# Reading a nanobody interface with TonB, swap by swap

The target is the protein TonB from Kordiimonas, or possibly one domain of it, and the binder is a nanobody.

Target sequence: MKLSTALKSALVAATALFAISSQATAADTMKSWQQALLRAVSQNQSYPRAALMREIEGKAKVRLIVAADGTITAHEVIEATGNDLLDREIPKLVAKLNPLPALPEGQTDMRIVLPLEWALQ

Starting nanobody: EVQLVESGGGLVQAGGSLRLSCAASGFSVGDVMMGWYRQAPGKQRVVVASIMSDGETWYANSVKGRFTISRDNAKNTVYLQMNSLKPEDTAVYYCARVVLIGGKFRRSWGQGTQVTVSS

In silico complex, binder last:
């Protein structure tokens, strides 16, 4: 049995974040920030009961605009799952993630592409 | 150790009925979501019925009104009553325990029981 797509989504979310800076110290603190984002997604993502019982799966991509203080100021669904049950979870999840931890020192508004997945693990 | 053992399959004529049983050990069927799945030759295994820990049920459209999922927590057994069987119901039927972790789910399978519906 393969590891679930939930684990892959969490790993992809961490790896899909675009680096704005490549400094070694900045890379370490950005890595820690990305891990905090990953934990927040893992802790707050819900699988709707109706979708789970039917084993409806889906992938989405959401762009987040994150201010220096960690506030999510905007989000855009770049790619919806195409299933209403799952897509309705996206704004709920974004609301639960807000606020994220403050961005690492020297960072201003950051655009993050967050891949989301509801799937067999 | 989680184990699921399906039984009750067989050969039946179209329009007939069968009752499948799934005896579980290593966990309580009343504490988790349980599902019945089927795999027709050359097809993917798909869910046809599920039952949540609180007893809520769901059925695929292809079986709704004909199949009933149920459980007996004292016997730690899940059932699938299959009525008005059709040749397209021919498949290996599997019971599964389903657990949820965040946005992911994981299944533990039994070995399956063959159901063959002749016209």
């Amino acid at each position: 049995m393969k590891l679930s797509t939930a684990l892959k989504s969490a790993l992809v979310a961490a790896t899909a974040l675009f680096a704005i800076s490549s400094q070694a110290t900045a890379a370490d603190t950005m890595k820690s920030w990305q891990q905090a984002l990953l934990r927040a997604v893992s802790q707050n993502q819900s699988y709707p009961r109706a979708a789970l019982m039917r084993e409806i799966e889906g992938k989405a991509k959401v762009r987040l605009i994150v201010a220096a203080d960690g506030t999510i100021t905007a989000h855009e669904v770049i790619e919806a799952t195409g299933n209403d049950l799952l897509d309705r979870e996206i704004p709920k999840l974004v609301a639960k993630l807000n606020p994220l931890p403050a961005l690492p020192e020297g960072q201003t508004d950051m655009r993050i592409v967050l891949p989301l997945e509801w799937a067999l693990q | 150790e989680v184990q699921l053992v399906e039984s009750g399959g067989g050969l039946v004529q179209a329009g007939g009925s069968l009752r499948l049983s799934c005896a579980a050990s290593g966990f309580s069927v009343g504490d988790v979501m349980m599902g019945w799945y089927r795999q027709a030759p050359g097809k993917q295994r798909v869910v046809v019925a599920s039952i949540m820990s609180d007893g809520e049920t769901w059925y695929a459209n292809s079986v709704k009104g004909r199949f009933t999922i149920s459980r007996d927590n004292a016997k730690n057994t899940v059932y699938l009553q299959m009525n008005s069987l059709k040749p397209e119901d021919t498949a290996v039927y599997y019971c599964a325990r389903v657990v949820l972790i965040g946005g992911k789910f994981r299944r533990s399978w039994g070995q399956g029981t063959q159901v063959t519906v002749s016209s």

Numbering runs sequentially along each chain, with no antibody scheme. The site on the target combines the helical residues Arg49, Leu52, Met53 and Arg54 with the loop residues Tyr47, Glu55, Ala119, Leu120 and Gln121.

All structures and outcomes here are computed predictions, untested by experiment. Each trial is compared with the parent sequence, meaning the best design so far.

## Trial 1: Met33→Val/Gly103→Gln

Problem: Does Met33→Val/Gly103→Gln leave binding increased, decreased or unchanged?

Solution: Decreased, the prediction says. In the parent, Met33 of CDR1 rests against target Leu52 and Met53, while Gly103 of CDR3 forms a backbone hydrogen bond with target Ala119. The variant cannot be placed reliably, and either swap could be responsible.

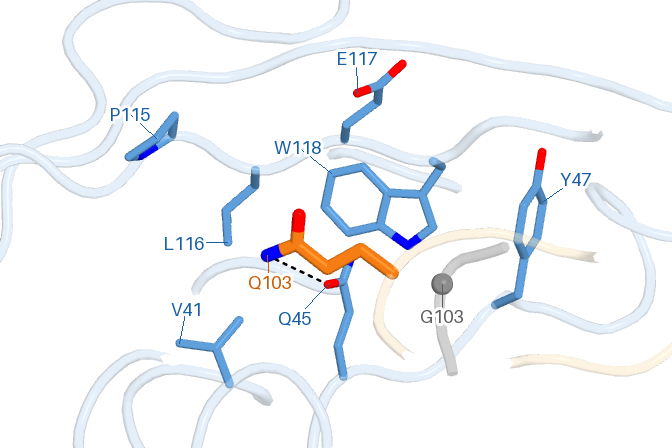
Gly103→Gln, with the old residue gray, the new one orange and target residues, including Tyr47 and Trp118, blue. Dashes in these pictures mark polar contacts in a single prediction; a bond that most other predictions lack is treated as absent in the text.

## Trial 2: Ser50→Ile/Lys104→His

Problem: Would Ser50→Ile/Lys104→His be a gain or a loss for binding?

Solution: A large predicted loss. Ser50 in CDR2 hydrogen-bonds to the backbone of target Met53, and Lys104 in CDR3 lies against target Ala119 and Gln121. Isoleucine has no hydroxyl to make that bond, but with two swaps and no dependable structure, this trial alone cannot assign blame.

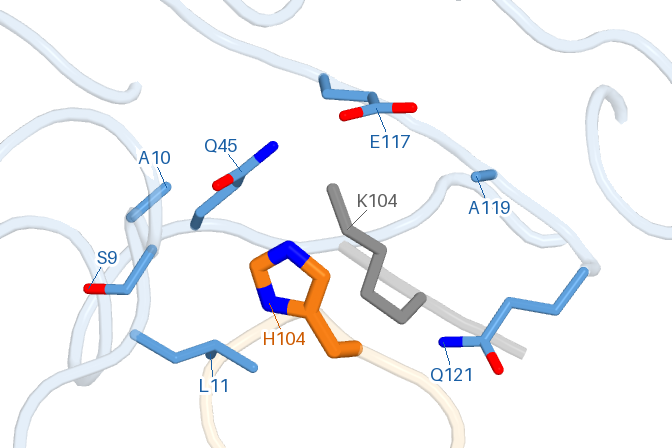
Lys104→His, with target residues including Ala119 and Gln121.

## Trial 3: Phe105→Ile

Problem: Does the Phe105→Ile variant outperform the parent sequence at binding?

Solution: No, it is predicted to underperform. Phe105 in CDR3 touches target Tyr47, Leu52, Glu55, Ala119 and Leu120, and pairs its backbone with target Ala119 and Gln121. Isoleucine is also hydrophobic but may cover this patch less well than a broad ring, though its own contacts are uncertain.

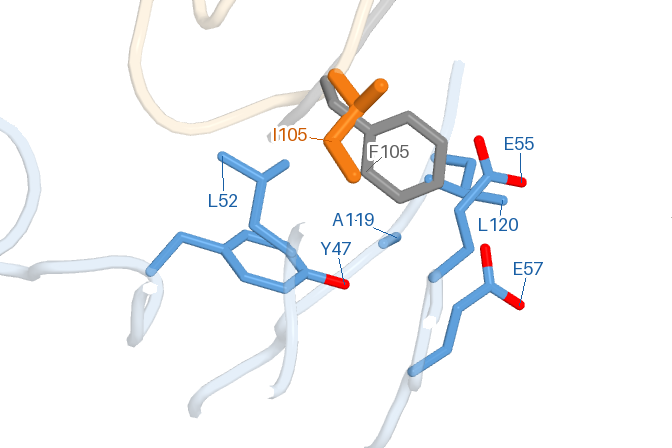
Phe105→Ile, with target residues including Tyr47, Leu52 and Leu120.

## Trial 4: Arg107→Ile

Problem: If Arg107→Ile were made, would binding suffer?

Solution: Yes, predicted binding suffers badly. Arg107 in CDR3 forms a salt bridge with target Glu55 and lies along target Leu120. No trustworthy arrangement emerges for the variant, but a short, uncharged side chain cannot keep the bridge, which is a likely cause.

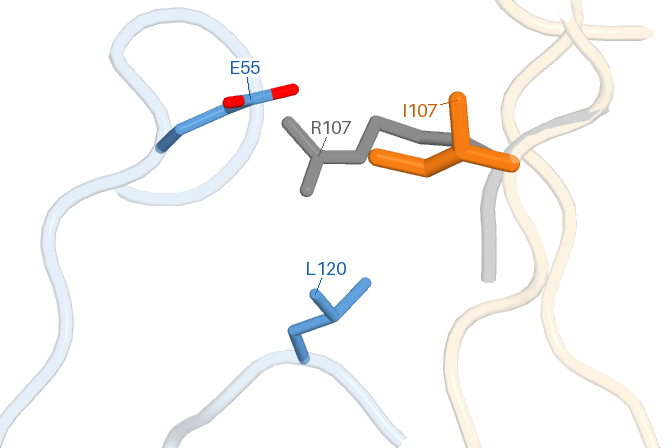
Arg107→Ile overlaid on the parent's pose, with target Glu55 and Leu120.

## Trial 5: Gly103→Glu/Arg106→Met

Problem: Is Gly103→Glu/Arg106→Met bad news for binding?

Solution: Yes, modelled binding drops. In the parent's CDR3, Gly103 bonds backbone to backbone with target Ala119, and Arg106 hydrogen-bonds to target Gln121. Both variants that replace Gly103 lose ground, so its flexibility may matter. However, each carries a second swap, and neither gives a clear bound structure.

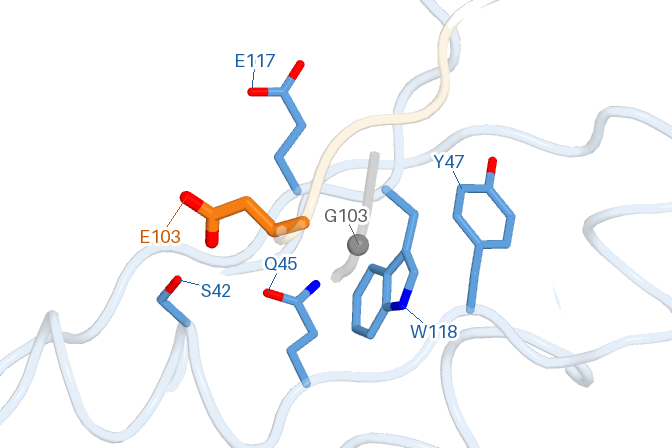
Gly103→Glu, with target residues including Gln45, Tyr47 and Glu117.

## Trial 6: Met52→Asp/Leu100→Trp

Problem: How does Met52→Asp/Leu100→Trp rate as a change to binding?

Solution: Harmful, by prediction. Met52 in CDR2 sits against target Arg49 and Met53, and Leu100 in CDR3 against target Tyr47 and Leu52. Aspartate gives up nonpolar surface and tryptophan adds bulk. Either could hurt, and the variant's placement is too uncertain to say which.

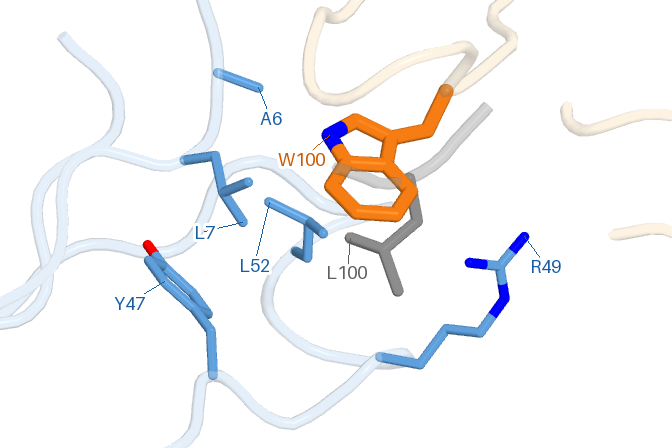
Leu100→Trp, with target residues including Tyr47, Arg49 and Leu52.

## Trial 7: Ser50→Asp

Problem: Is binding increased, decreased or unchanged by Ser50→Asp?

Solution: Decreased in the prediction. Serine's hydroxyl bonds to the backbone of target Met53. Aspartate is fairly small too, but it normally cannot donate a hydrogen bond from its side chain, and its charge may be costly to bury. That is an inference, since the new contacts are unresolved.

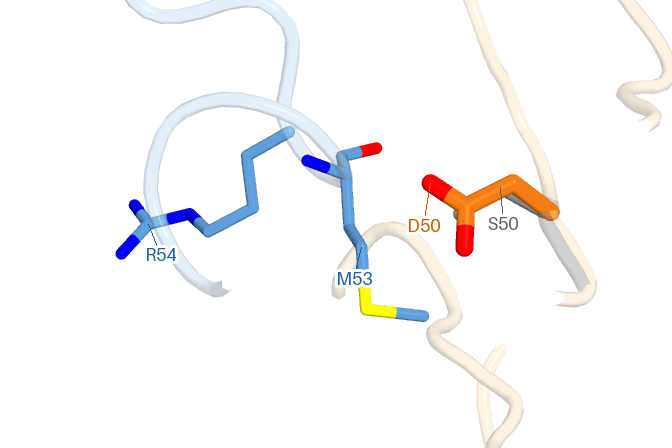
Ser50→Asp overlaid on the parent's pose, with target Met53 and Arg54.

## Trial 8: Ser50→Ile

Problem: Would Ser50→Ile alone be a gain or a loss?

Solution: A large loss in computed binding. The complex is poorly defined, but a branched hydrocarbon plausibly crowds the spot where serine bonds to target Met53. This swap is enough to produce a drop like that in trial 2, although that does not prove Lys104→His harmless.

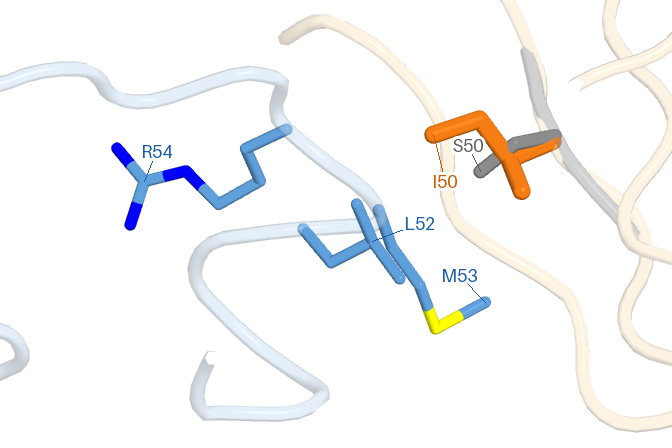
Ser50→Ile overlaid on the parent's pose, with target Leu52, Met53 and Arg54.

## Trial 9: Ser50→Tyr

Problem: Does Ser50→Tyr outperform the parent sequence?

Solution: No, its predicted binding falls far short. Tyrosine keeps a hydroxyl, but holds it at the far end of a ring, probably too far out to repeat serine's bond to target Met53. With no settled structure for the variant, excess size is a reasonable guess.

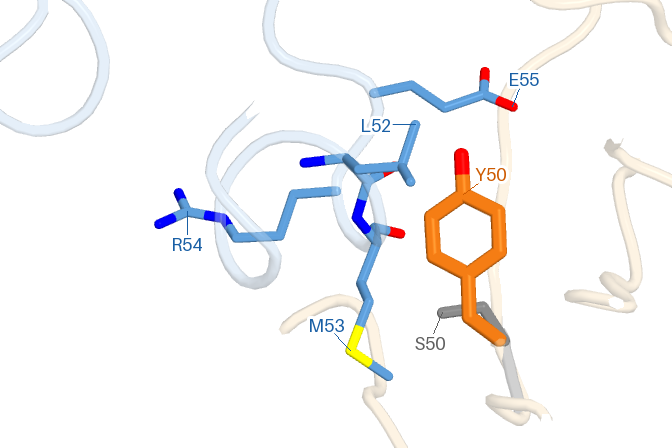
Ser50→Tyr overlaid on the parent's pose, with target Leu52 through Glu55.

## Trial 10: Arg106→Thr

Problem: If Arg106→Thr were made, would binding suffer?

Solution: No, predicted binding actually improves greatly. Arginine's hydrogen bond to target Gln121 gives way to threonine packing against the same residue. Next door, binder Arg107 gains hydrogen bonding to the backbone of target Gln121, and binder Glu56 gains packing against target Arg49. Meanwhile Leu100 leaves target Tyr47 and Leu52, and Lys104 leaves target Ala119.

Threonine favors an extended backbone, so it may help CDR3 line up with the end of the target chain. Arg106→Thr is carried forward into the parent sequence.

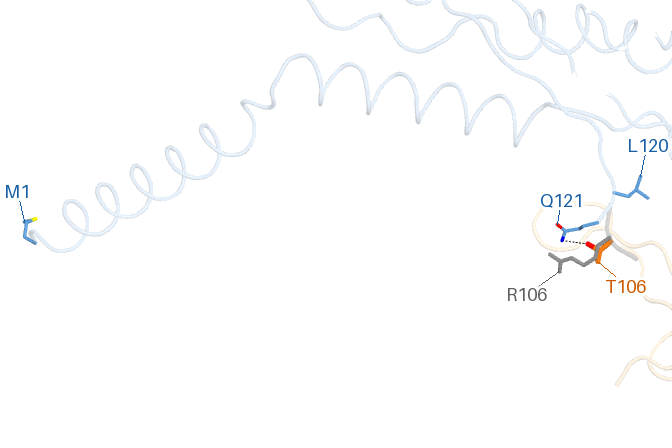
Arg106→Thr, with target residues including Leu120 and Gln121.

## Trial 11: Trp58→Gln

Problem: Does Trp58→Gln spell bad news for binding?

Solution: Yes, modelled binding falls sharply. Trp58 in CDR2 covers Met53 and Arg54 on the target's helix. Glutamine is smaller and polar, so it probably cannot replace that flat surface, though where this variant sits remains unclear.

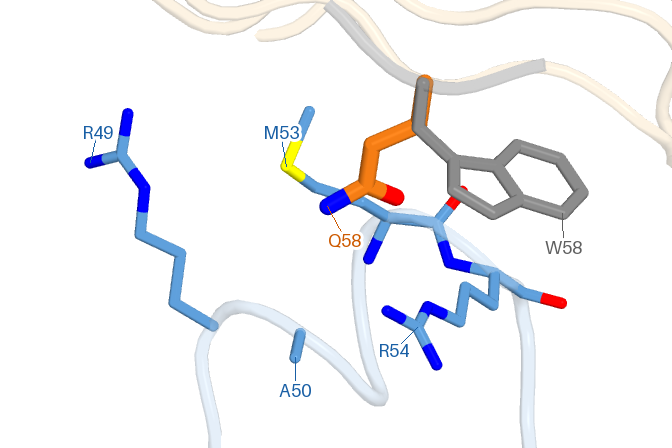
Trp58→Gln overlaid on the parent's pose, with target residues including Met53 and Arg54.

## Trial 12: Ser50→Met

Problem: How does Ser50→Met rate for binding?

Solution: Very harmful, according to the prediction. Methionine is flexible, yet it too yields no convincing complex. Like the other replacements tried here, it is larger than serine and cannot put a hydroxyl in the same place, which suggests a tight fit beside target Met53.

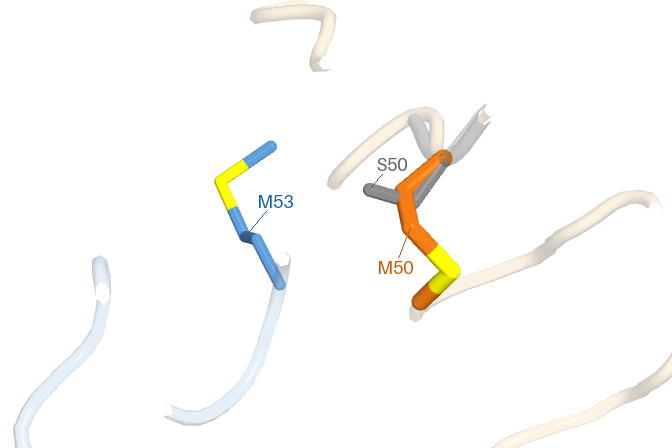
Ser50→Met overlaid on the parent's pose, with target Met53.

## Trial 13: Ser50→Val/Met52→Glu

Problem: Does Ser50→Val/Met52→Glu increase binding, decrease it or leave it unchanged?

Solution: It decreases predicted binding steeply. Valine removes the hydroxyl that bonds to target Met53, while glutamate puts a charge where methionine meets target Arg49 and Met53. Earlier trials make position 50 a suspect, but the swaps are not separated and the new geometry is unreliable.

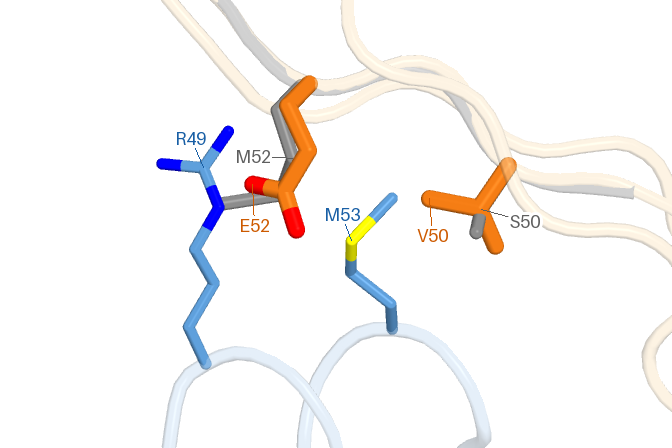
Ser50→Val/Met52→Glu overlaid on the parent's pose, with target Arg49 and Met53.

## Trial 14: Asp54→Glu/Glu56→Arg

Problem: Is Asp54→Glu/Glu56→Arg a gain or a loss for binding?

Solution: A predicted loss. In the parent's CDR2, Asp54 and Glu56 both form salt bridges with target Arg49. Afterward, Glu54 has no lasting contact, and Arg56 brings a positive charge close to that target arginine. Lost attraction and new repulsion probably outweigh the packing that binder Arg107 gains against target Glu55.

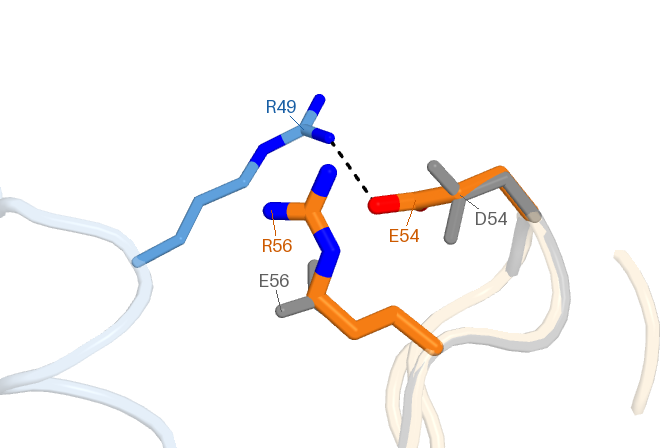
Asp54→Glu/Glu56→Arg beside target Arg49, with the parent overlaid on the new pose.

## Trial 15: Trp58→Leu/Lys104→His

Problem: Does Trp58→Leu/Lys104→His outperform the parent sequence at binding?

Solution: No, it is expected to underperform by a wide margin. In the parent, Trp58 lies over target Met53 and Arg54, and Lys104 touches target Gln121. The replacements cannot be located with confidence. A need for a large ring at position 58 would fit both this and trial 11, though His104 may contribute.

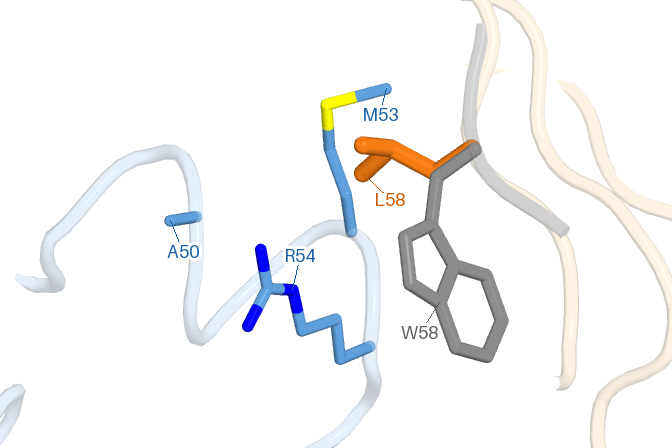
Trp58→Leu overlaid on the parent's pose, with target Ala50, Met53 and Arg54.

## Trial 16: Ile101→Val/Phe105→Trp

Problem: Would binding suffer with Ile101→Val/Phe105→Trp?

Solution: No, computed binding improves. Position 101 in CDR3 makes no consistent target contact before or after. Trp105 keeps phenylalanine's packing against target Tyr47, Leu52 and Leu120 and its backbone bond to target Gln121, while Thr106 loses its contact with that glutamine.

The larger ring may fill the patch better, but unchanged partners do not explain the gain, and Val101 could act indirectly. Both swaps join the parent sequence.

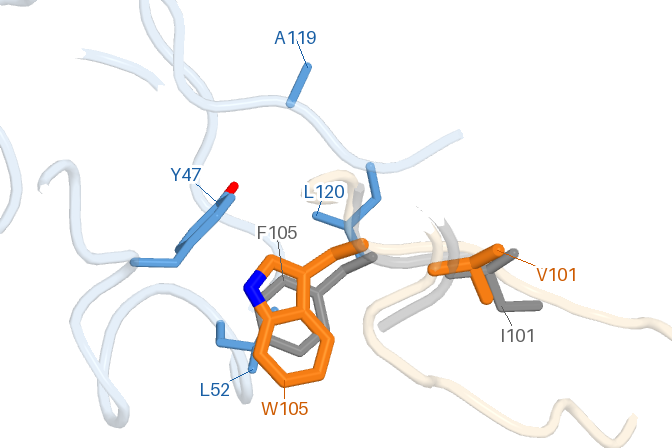
Ile101→Val/Phe105→Trp, with target Tyr47, Leu52, Ala119 and Leu120.

## Trial 17: Met52→His/Trp105→Val

Problem: Is Met52→His/Trp105→Val bad news for binding?

Solution: Yes, predicted binding suffers heavily. His52 keeps methionine's partners and adds a hydrogen bond to target Arg49, and Val105 keeps tryptophan's partners. However, binder Arg107 loses its packing against target Leu120 and its backbone pairing with target Gln121. Valine may touch the same residues over less area and loosen CDR3, although His52 could share the blame.

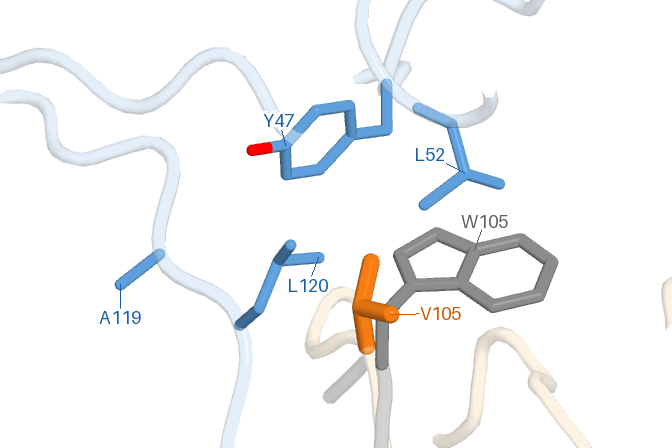
Trp105→Val, with target Tyr47, Leu52, Ala119 and Leu120.

## Trial 18: Asp54→Glu/Arg107→Lys

Problem: How does Asp54→Glu/Arg107→Lys rate for binding?

Solution: Harmful in the prediction, despite preserving both charges. Glu54 only grazes target Arg49, where aspartate makes a salt bridge. Lys107 keeps the bridge to target Glu55 but loses arginine's hydrogen bonds to the backbone of target Leu120 and Gln121. Packing also lapses between binder Val47 and target Glu55, and between binder Glu56 and target Arg49. Side-chain shape seems to matter alongside charge.

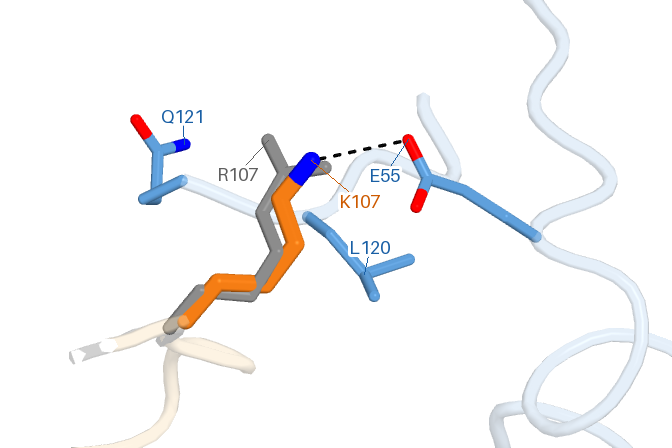
Arg107→Lys, with target Glu55, Leu120 and Gln121.

## Trial 19: Met33→Arg/Met52→Val

Problem: Is binding increased, decreased or unchanged with Met33→Arg/Met52→Val?

Solution: Greatly decreased, as modelled. Arg33 still touches target Leu52 but loses target Met53, while Val52 keeps target Met53 but loses target Arg49. Binder Arg107 also drops a hydrogen bond to the backbone of target Gln121. Thinner packing around the helix is a plausible cause, though neither swap is tested alone.

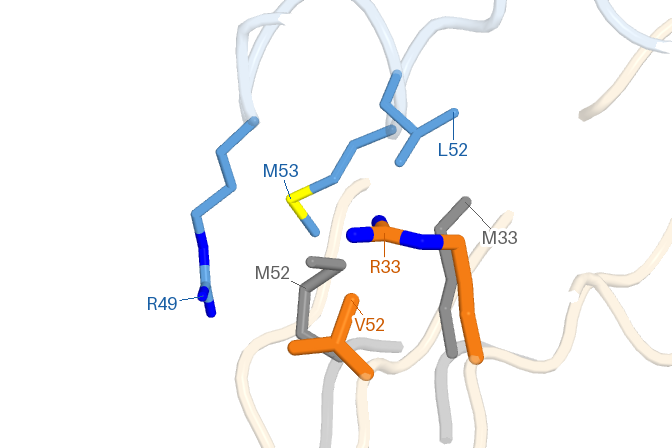
Met33→Arg/Met52→Val, with target Arg49, Leu52 and Met53.

## The resulting design: Ile101→Val/Phe105→Trp/Arg106→Thr

The best design overall comes from trial 16 and carries Ile101→Val/Phe105→Trp/Arg106→Thr, all in CDR3. Its predicted binding is far better than that of the starting nanobody, and its interface is modelled with moderate confidence.

Final sequence: EVQLVESGGGLVQAGGSLRLSCAASGFSVGDVMMGWYRQAPGKQRVVVASIMSDGETWYANSVKGRFTISRDNAKNTVYLQMNSLKPEDTAVYYCARVVLVGGKWTRSWGQGTQVTVSS

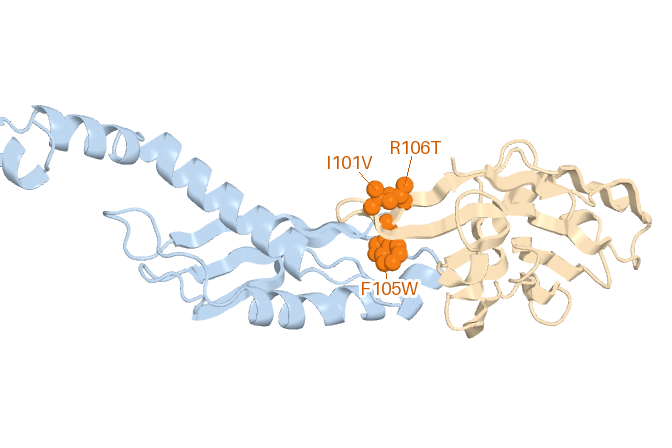
The whole final complex, with the target pale blue, the binder pale orange and the side chains that differ from the start as orange spheres.

## What this target wants from a binder

Around the target's helix, the predictions favor a small hydrogen-bonding side chain amid generous packing. Binder Ser50 reaches the backbone of target Met53, and every replacement tried fares worse. Trp58 supplies a broad ring, and Met33 and Met52 add flexible nonpolar surface, though the evidence for the methionines comes only from paired swaps.

The predictions also favor complementary charges with suitable reach: binder Asp54 and Glu56 facing target Arg49, and binder Arg107 facing target Glu55, which the framework residues Tyr37 and Val47 also touch. In CDR3, they favor an aromatic residue at 105 against target Tyr47, Leu52 and Leu120, with tryptophan alongside Val101 doing best. Threonine is preferred to arginine at 106, possibly because it helps its neighbor pair with the backbone of target Gln121.

The changes to avoid, on this computed evidence, are extra bulk at binder position 50, smaller nonaromatic side chains at 58 or 105, a positive charge next to target Arg49, and the loss of arginine at 107.